# Mutating a nanobody against a bacterial cation transporter

The target is a bacterial cation transporter, or possibly a single domain of one.

Target sequence: MNTATFKVEGMHCNGCAQIVRSLLEKKTGVRAAHVSFTDGATRILHDPESITEDQLAEAIEKAGYHVVEKA

The binder is a nanobody of 118 residues, with three variable loops (CDR1, CDR2 and CDR3) on a supporting framework.

Starting sequence: QVQLVESGGGLVQAGGSLRLSCAASGSTDSLATMGWYRQAPGKQRDFLAVILRAGETAYADSVKGRFTISRDNAKNTAYLQMNSLKVEDTAVYYCAARVYGDYRSAYWGQGTQVTVSS

This is the structural model for those sequences.
């Protein structure tokens, strides 16, 4: 179990954060997602053997949001 | 630019069903998500359901099992099937959409009134 951390742009309301959290938590291998729309901080507890950080970022992008490059 | 037009609202008895439609027009080839929200008088606008282009969905707990979102990508239309309606479901229902590459913009419809009478 690992924690993936992203900065996500495009979340301007609480509904956006709920959408991102709900979509992520439905993915196989995601245990929990914590999403803040005010600063875009997104932390995901995941099993890296079930779902990778790249796949998590792709899921966010498919919802119409943008993942800032990871450091 | 994307324009959204909701339809299908109206008056319904408790326990009844309604199906809402949201037709998107304009630059629709970049539509990523379509979703439904509602706002009752004096309350904040609440998320209900969202559907991605590939068909993946998410629901608010308050409507899970009663509401079903779907979309027809060929028609650029999203639907909200609402079953087992309750008086507390009375609200203005809004369609929203996001496009790929324009993360600053959520597009909103004008809303359609749903009234559930006991």
């Amino acid at each position: 179990m690992n924690t993936a951390t992203f900065k996500v742009e495009g979340m301007h309301c609480n509904g956006c954060a709920q959408i991102v959290r709900s979509l992520l938590e439905k993915k196989t291998g995601v245990r929990a997602a914590h999403v803040s729309f005010t600063d875009g901080a997104t932390r995901i507890l995941h099993d890296p053997e079930s779902i990778t950080e790249d796949q998590l970022a792709e899921a966010i992008e498919k919802a119409g949001y943008h993942v800032v490059e990871k450091a | 630019q994307v324009q959204l037009v909701e339809s299908g609202g109206g008056l319904v008895q408790a326990g009844g069903s309604l199906r809402l439609s949201c037709a998107a027009s304009g630059s629709t080839d970049s539509l990523a998500t379509m979703g439904w929200y509602r706002q009752a008088p004096g309350k904040q606008r609440d998320f209900l359901a969202v559907i991605l282009r590939a068909g993946e969905t998410a629901y608010a707990d308050s409507v899970k099992g009663r509401f079903t979102i779907s979309r027809d990508n060929a028609k650029n239309t999203a639907y909200l099937q609402m079953n087992s309606l309750k008086v507390e479901d009375t609200a203005v229902y809004y369609c929203a959409a996001r496009v790929y590459g324009d993360y600053r913009s959520a597009y909103w419809g004008q809303g359609t009134q749903v009234t559930v009478s006991s």

The site on the target combines helices, which carry I19, L23, K26, K62 and A63, with loops, which carry G10, K27, Y65 and H66. Residues are numbered sequentially along each chain, not by an antibody scheme. All structures and binding outcomes here come from computation, and none has been measured.

At the start, the binder's framework residue F47 lies against target Q18 and I19. In CDR2, V50 covers target I19, while L52, E56 and A58 gather around target L23. CDR1 touches target A63, and CDR3 reaches target G10, Y65 and H66. Each variant is built from, and compared with, the working design: the best one so far, initially the starting sequence.

## T33Q, E56L and Y103S

The combination of T33Q in CDR1, E56L in CDR2 and Y103S in CDR3 is predicted to be harmful. Originally T33 rests on target A63, E56 forms a salt bridge with target K27, and Y103 lies against target Y65 and H66. The variant cannot be placed reliably on the target, so there are no new contacts to compare and no single mutation to blame. The starting sequence remains the working design.

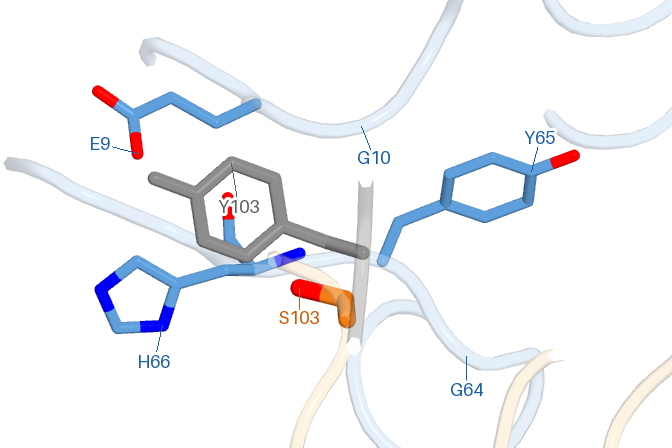
Y103S beside target E9, G10, G64, Y65 and H66, with the old side chain in gray, the new one in orange and target residues in blue. Only one of the repeated predictions is pictured each time, with dashes for its possible hydrogen bonds; the text goes by what most predictions agree on, which may be fewer bonds.

## E56L

With E56L alone, the binder is far less likely to bind, by the model. The glutamate both touches target L23 and pairs with target K27. Leucine could offer a nonpolar surface to the first but no charge to the second. No dependable complex emerges, which suggests that the salt bridge helps hold CDR2 in place. E56 stays.

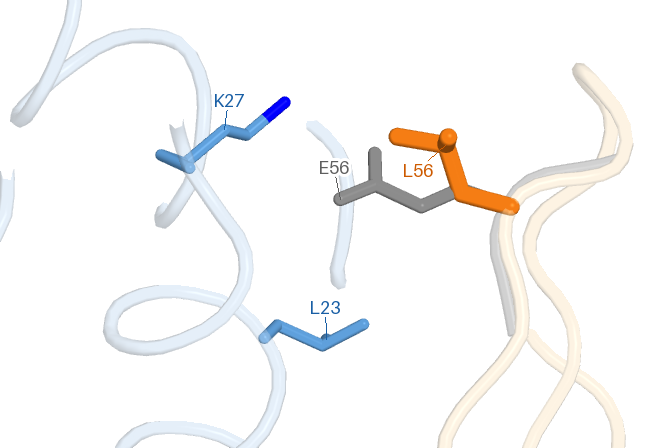
E56L near target L23 and K27, with the variant superimposed on the earlier design's pose.

## V50F, L52Y and T57I

Three CDR2 mutations, V50F, L52Y and T57I, are together predicted to be very harmful. V50 covers target I19, L52 fits against target L23, K62 and A63, and T57 makes a hydrogen bond to target K26 through its backbone. The variant has no well-defined position on the target and is discarded. Two aromatic rings may overfill a space suited to smaller aliphatic groups, although the isoleucine could also contribute.

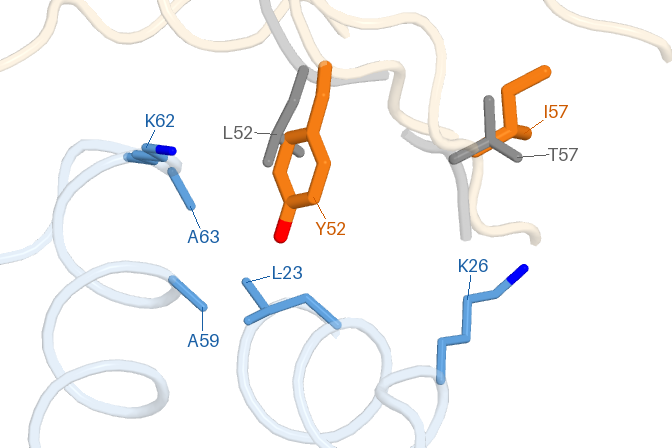
L52Y and T57I with target L23, K26, A59, K62 and A63.

## T33Q, Y100R and Y103S

A variant carrying T33Q, Y100R and Y103S is more likely to bind, by the model. Where threonine simply rested on target A63, the longer Q33 hydrogen-bonds to that residue's backbone and to target Y65. In CDR3, Y100 only grazed target E61 and K62, whereas R100 forms a salt bridge with target E58 and lies against K62. S103 keeps the tyrosine's contacts with target Y65 and H66, while binder L52 loses touch with K62.

The new polar pairings plausibly explain the gain, but the credit cannot be divided among the mutations. All three enter the working design. Two of them also appeared in the first variant, which shows how a mutation's companions can obscure its effect.

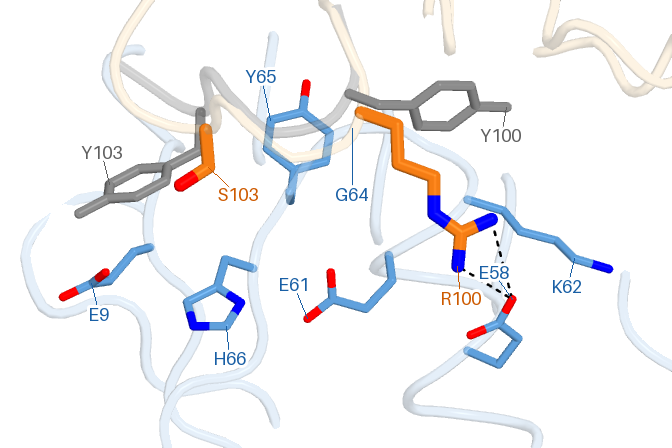
Y103S and Y100R among target E9, E58, E61, K62, G64, Y65 and H66.

## R100E, R104E and A106P

Introducing R100E, R104E and A106P into CDR3 is predicted to be harmful. E100 loses the salt bridge to target E58 and only brushes target E61 and G64. Position 104 gives up a backbone hydrogen bond to target H12, and binder R98 loses one to the backbone of target G64. Position 106 has no lasting contact either way. Placing an acid near two target glutamates is a likely cost, though it is not tested separately. None of these mutations is kept.

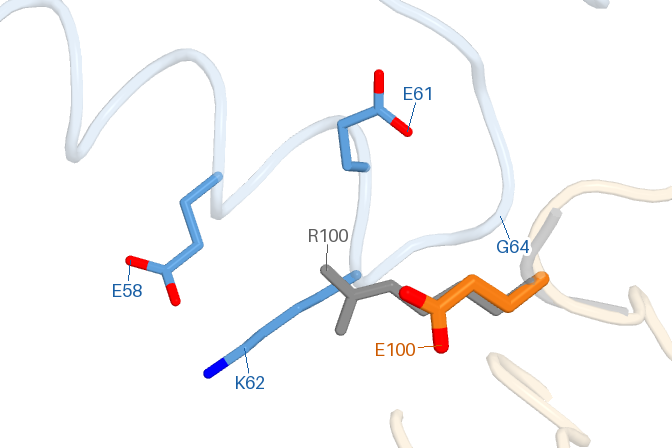
R100E alongside target E58, E61, K62 and G64.

## E56L in the updated design

In this background, E56L is again predicted to be very harmful. The salt bridge from E56 to target K27 is removed, and the model finds no convincing arrangement of the two proteins. Evidently the changes in CDR1 and CDR3 do not compensate, and the glutamate is retained.

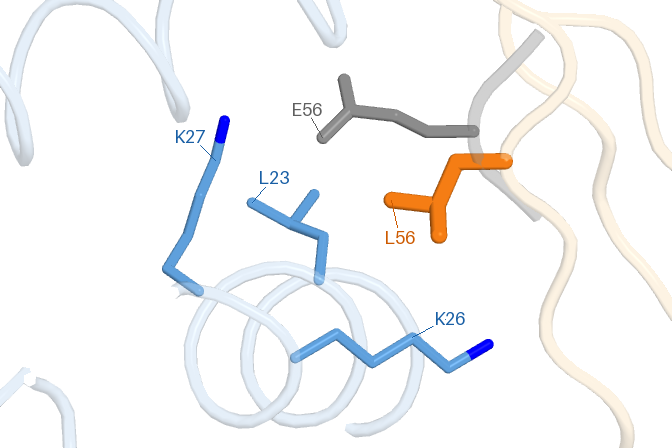
E56L next to target L23, K26 and K27.

## V99R

V99R, in CDR3, is predicted to be harmless but brings no gain. Valine and arginine alike make only glancing contact with target G64, and the neighboring R100 slips off target K62. The added positive charge finds no partner, so the working design keeps V99.

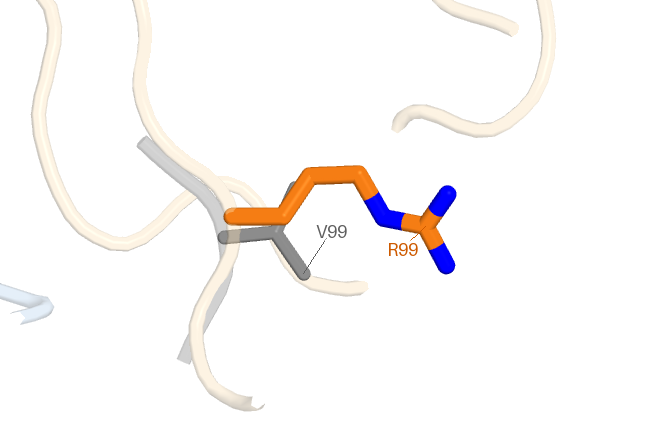
V99R, with no target residue near enough to be drawn.

## Q33M, E56A and R98Y

Combining Q33M, E56A and the CDR3 mutation R98Y leaves the binder much less likely to bind, by the model. Q33 had bonded to target A63 and Y65, and E56 had paired with target K27. R98 had lain against target Y65 while hydrogen-bonding to the backbones of target G10 and G64. The replacements are poorly equipped to reproduce these polar interactions, and no trustworthy complex results. Losing E56 might be enough to explain this, so the rejected variant says little about the other two positions.

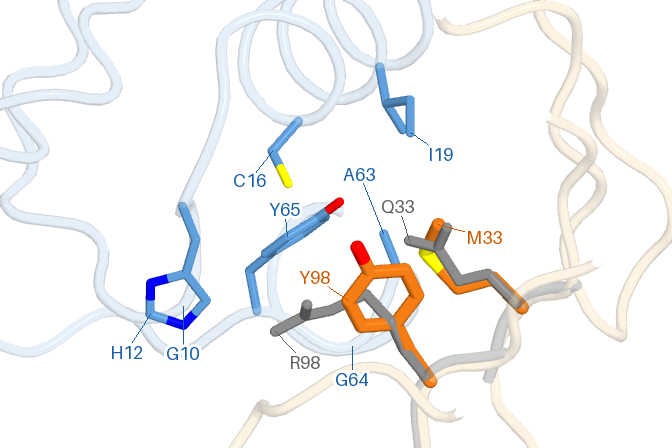
R98Y and Q33M near target G10, H12, C16, I19, A63, G64 and Y65, with the variant overlaid on the earlier design's pose.

## D29S

The CDR1 mutation D29S is predicted to be harmless, leaving the outlook about the same. Neither side chain maintains contact with the target, so removing the charge has little to act on. It is not carried forward.

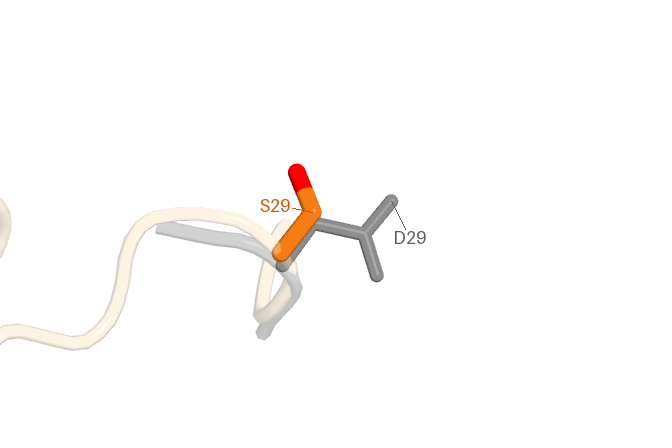
D29S, with no target residue within drawing distance.

## D102S

D102S, in CDR3, is predicted to be very helpful. The aspartate had no stable contact, but S102 hydrogen-bonds backbone to backbone with target G64 and H66. Binder R98 also settles against target G10 and G64, and R100 shifts from target K62 to E61.

The new hydrogen bonds use the main chain, so the serine's benefit is probably indirect. A small, uncharged residue may let the loop lie close to the target, where aspartate would be costly to strip of water and unwelcome near acidic groups. S102 joins the working design.

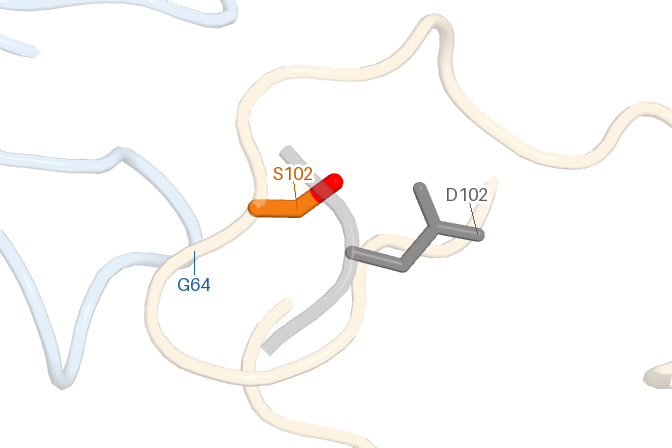
D102S beside target G64.

## L52E, R98K and V99L

With L52E, R98K and V99L together, the model rates binding far less likely. L52E puts a charge where leucine met the nonpolar target residues L23 and A63. R98K keeps its charge but loses the flat guanidinium group, which is well suited to bonding with the backbones of target G10 and G64. V99 was marginal to the interface. Either of the first two changes could be responsible, but the variant's placement is too uncertain to tell, and it is set aside.

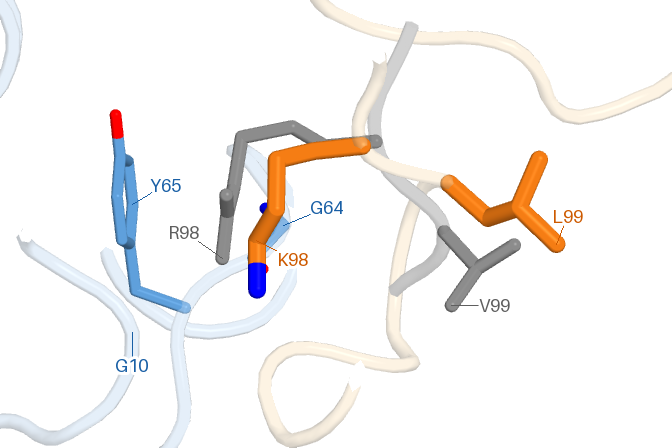
R98K and V99L with target G10, G64 and Y65.

## R100L

R100L by itself is predicted to be very harmful. Leucine touches target K62 but cannot replace the salt bridge with target E58. Nearby, binder G101 and S102 lose their backbone bonds to target E61 and G64, respectively, and R98 lifts off G64. New contacts from E56 to target L23 and from S103 to target H12 do not make up the difference. The arginine appears to anchor the surrounding loop, and it stays.

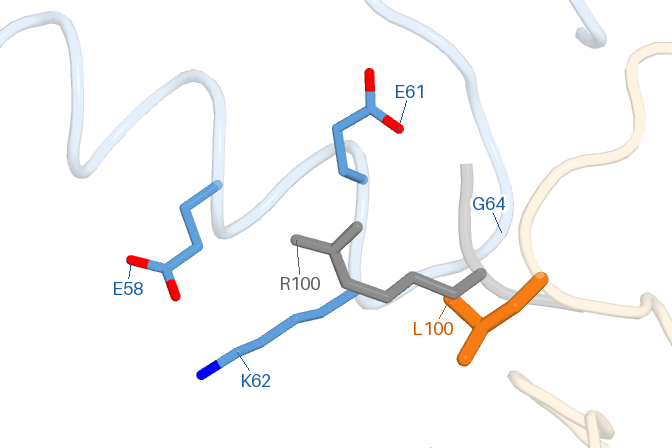
R100L near target E58, E61, K62 and G64.

## E56F, R100Y and S103Y

The aromatic set E56F, R100Y and S103Y makes the binder far less likely to bind, by the model. Each ring finds a surface: F56 on target S22, L23 and K26, Y100 on target K62, and Y103 on target Y65 and H66. In exchange, the salt bridges to target K27 and E58 disappear, as does the hydrogen bond from S103 to target E9. Binder L52 and A58 also leave target L23. Added packing seems a poor substitute for these polar pairs, and the working design is unchanged.

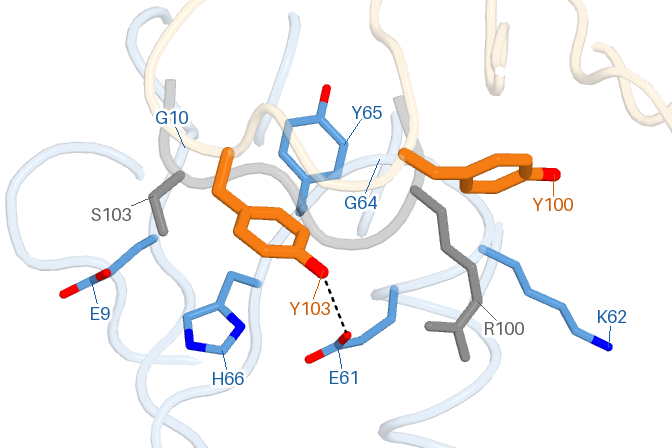
S103Y and R100Y among target E9, G10, E61, K62, G64, Y65 and H66.

## A58G, S102F and R104Y

Taken together, A58G in CDR2 and S102F and R104Y in CDR3 are predicted to be very harmful. G58 lacks the methyl group that rested on target L23, and F102 loses the backbone bonds to target G64 and H66. The salt bridge from R100 to target E58 also breaks. Other contacts appear, including Y104 against target G10 and a salt bridge from binder D61 to target R21, but they do not rescue the variant. A bulky residue at 102 may displace the loop, though its effect is not isolated. All three mutations are dropped.

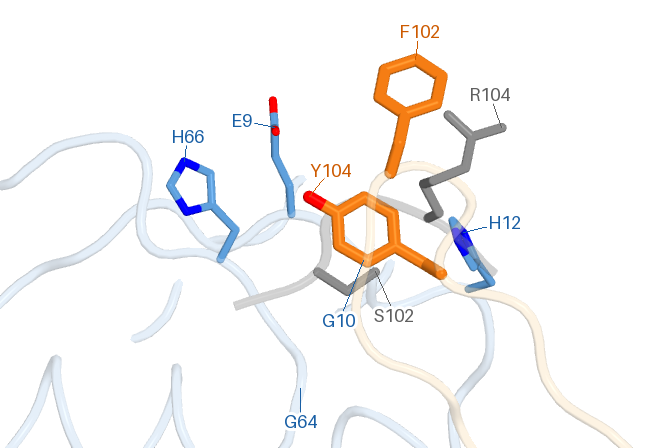
R104Y and S102F beside target E9, G10, H12, G64 and H66.

## R100W, G101I and S105W

A CDR3 carrying R100W, G101I and S105W is much less likely to bind, by the model. Beforehand, R100 pairs with target E58, G101 bonds to the backbone of target E61, and S105 hydrogen-bonds to target H12. Afterward, the model cannot settle on a complex. Lost charge, added bulk and the loss of glycine's flexibility are all possible causes. The working design stands.

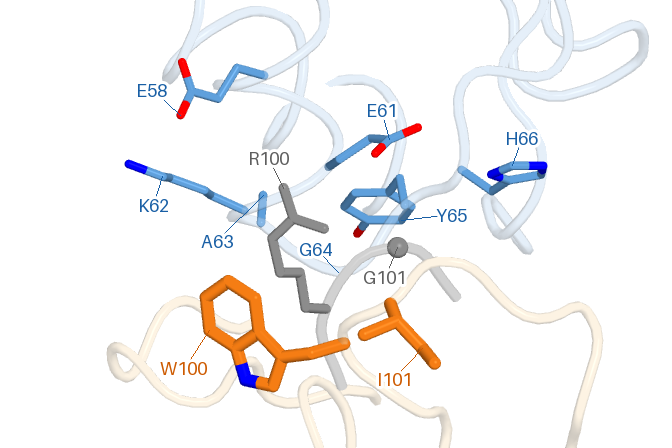
R100W and G101I with target E58, E61, K62, A63, G64, Y65 and H66.

## R104K

The conservative mutation R104K is predicted to be harmless, with no clear advantage. Lysine, like arginine, only skims target G10 and H12, so this position seems not to need the guanidinium group. R104 is retained.

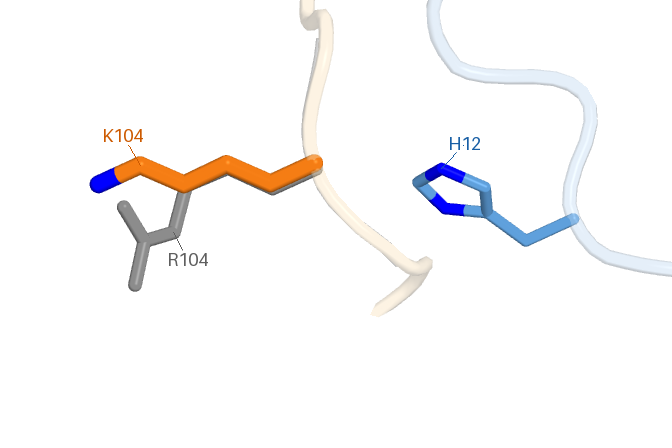
R104K next to target H12.

## S102R, S103N and R104K

When S102R and S103N accompany R104K, the variant is predicted to be harmful. R102 lies against target H66 but loses the serine's backbone bonds, and N103 no longer hydrogen-bonds to target E9. Backbone bonds from binder G101 to target E61 and from S105 to target H12 vanish too. Because R104K alone changed little, the larger residues at 102 and 103 are the likelier cause. Both serines stay, as does R104.

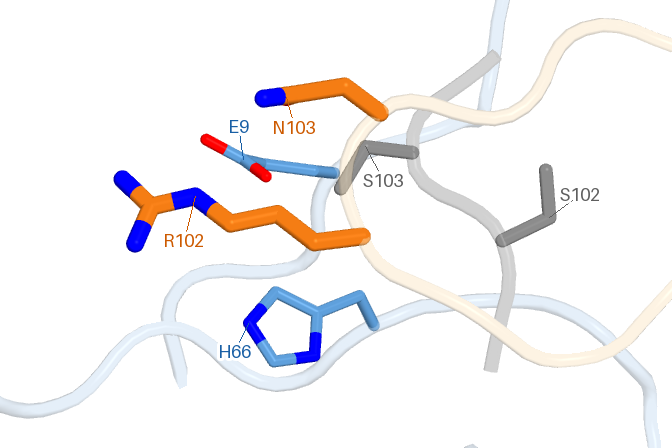
S102R and S103N near target E9 and H66, with the old binder superimposed on the new pose.

## R104Y

On its own, R104Y makes the binder less likely to bind, by the model. Tyrosine touches target G10 and H12 as lightly as arginine did, but the adjacent S105 loses its hydrogen bonds to H12. Since lysine is tolerated, a flexible or positively charged residue at 104 may help position its neighbor. The mutation is not adopted.

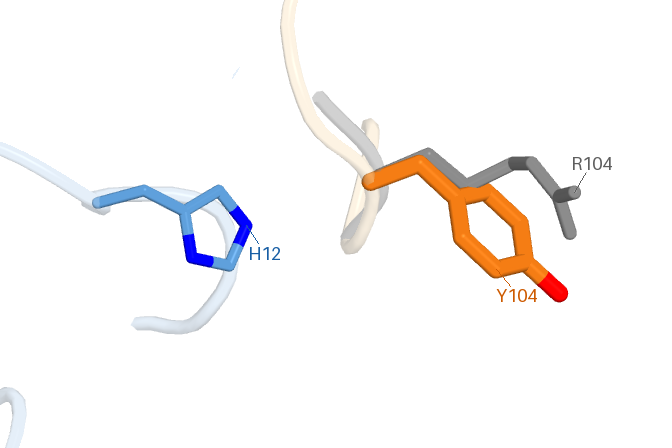
R104Y beside target H12.

## The resulting design

The best design carries T33Q, Y100R, D102S and Y103S. By the model, it is far more likely to bind than the starting nanobody, and its interface is predicted with confidence.

Final sequence: QVQLVESGGGLVQAGGSLRLSCAASGSTDSLAQMGWYRQAPGKQRDFLAVILRAGETAYADSVKGRFTISRDNAKNTAYLQMNSLKVEDTAVYYCAARVRGSSRSAYWGQGTQVTVSS

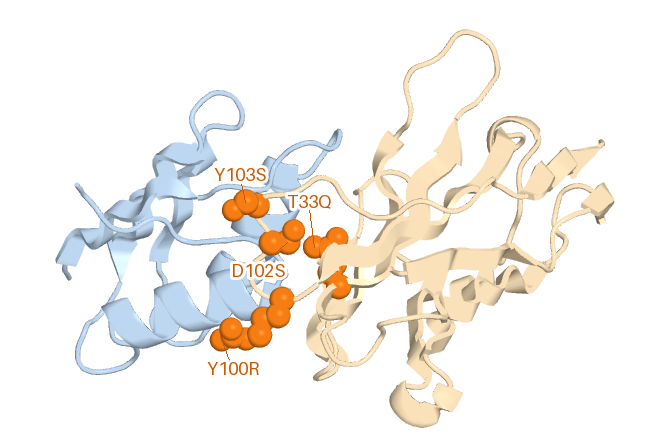
The whole final complex, with the target in pale blue, the binder in pale orange and side chains that differ from the start as orange spheres.

## What this target wants from a binder

The predictions favor a nonpolar patch supported by well-placed charges. Binder F47, V50, L52 and A58 cover target I19, L23 and A63, and the variants that enlarge, charge or trim residues in this patch fare badly, though always alongside other mutations. The evidence for the charges is more direct. Single mutations support an acid at binder position 56, facing target K27, and an arginine at 100, facing target E58.

Along the target's loops, the predictions favor close hydrogen bonding. Binder Q33 reaches target A63 and Y65, and R98 engages the backbones of target G10 and G64. Small residues at binder positions 101, 102, 103 and 105 bond to target E61, G64, H66, E9 and H12, with serine at 102 giving the clearest gain. Position 104 accepts arginine or lysine, while the mutations tried at 29 and 99 make little difference.

The changes to avoid, by these predictions, are trading either salt bridge for hydrophobic contact, placing an acid at 102, and crowding CDR3 with bulky side chains that may keep its backbone from the target.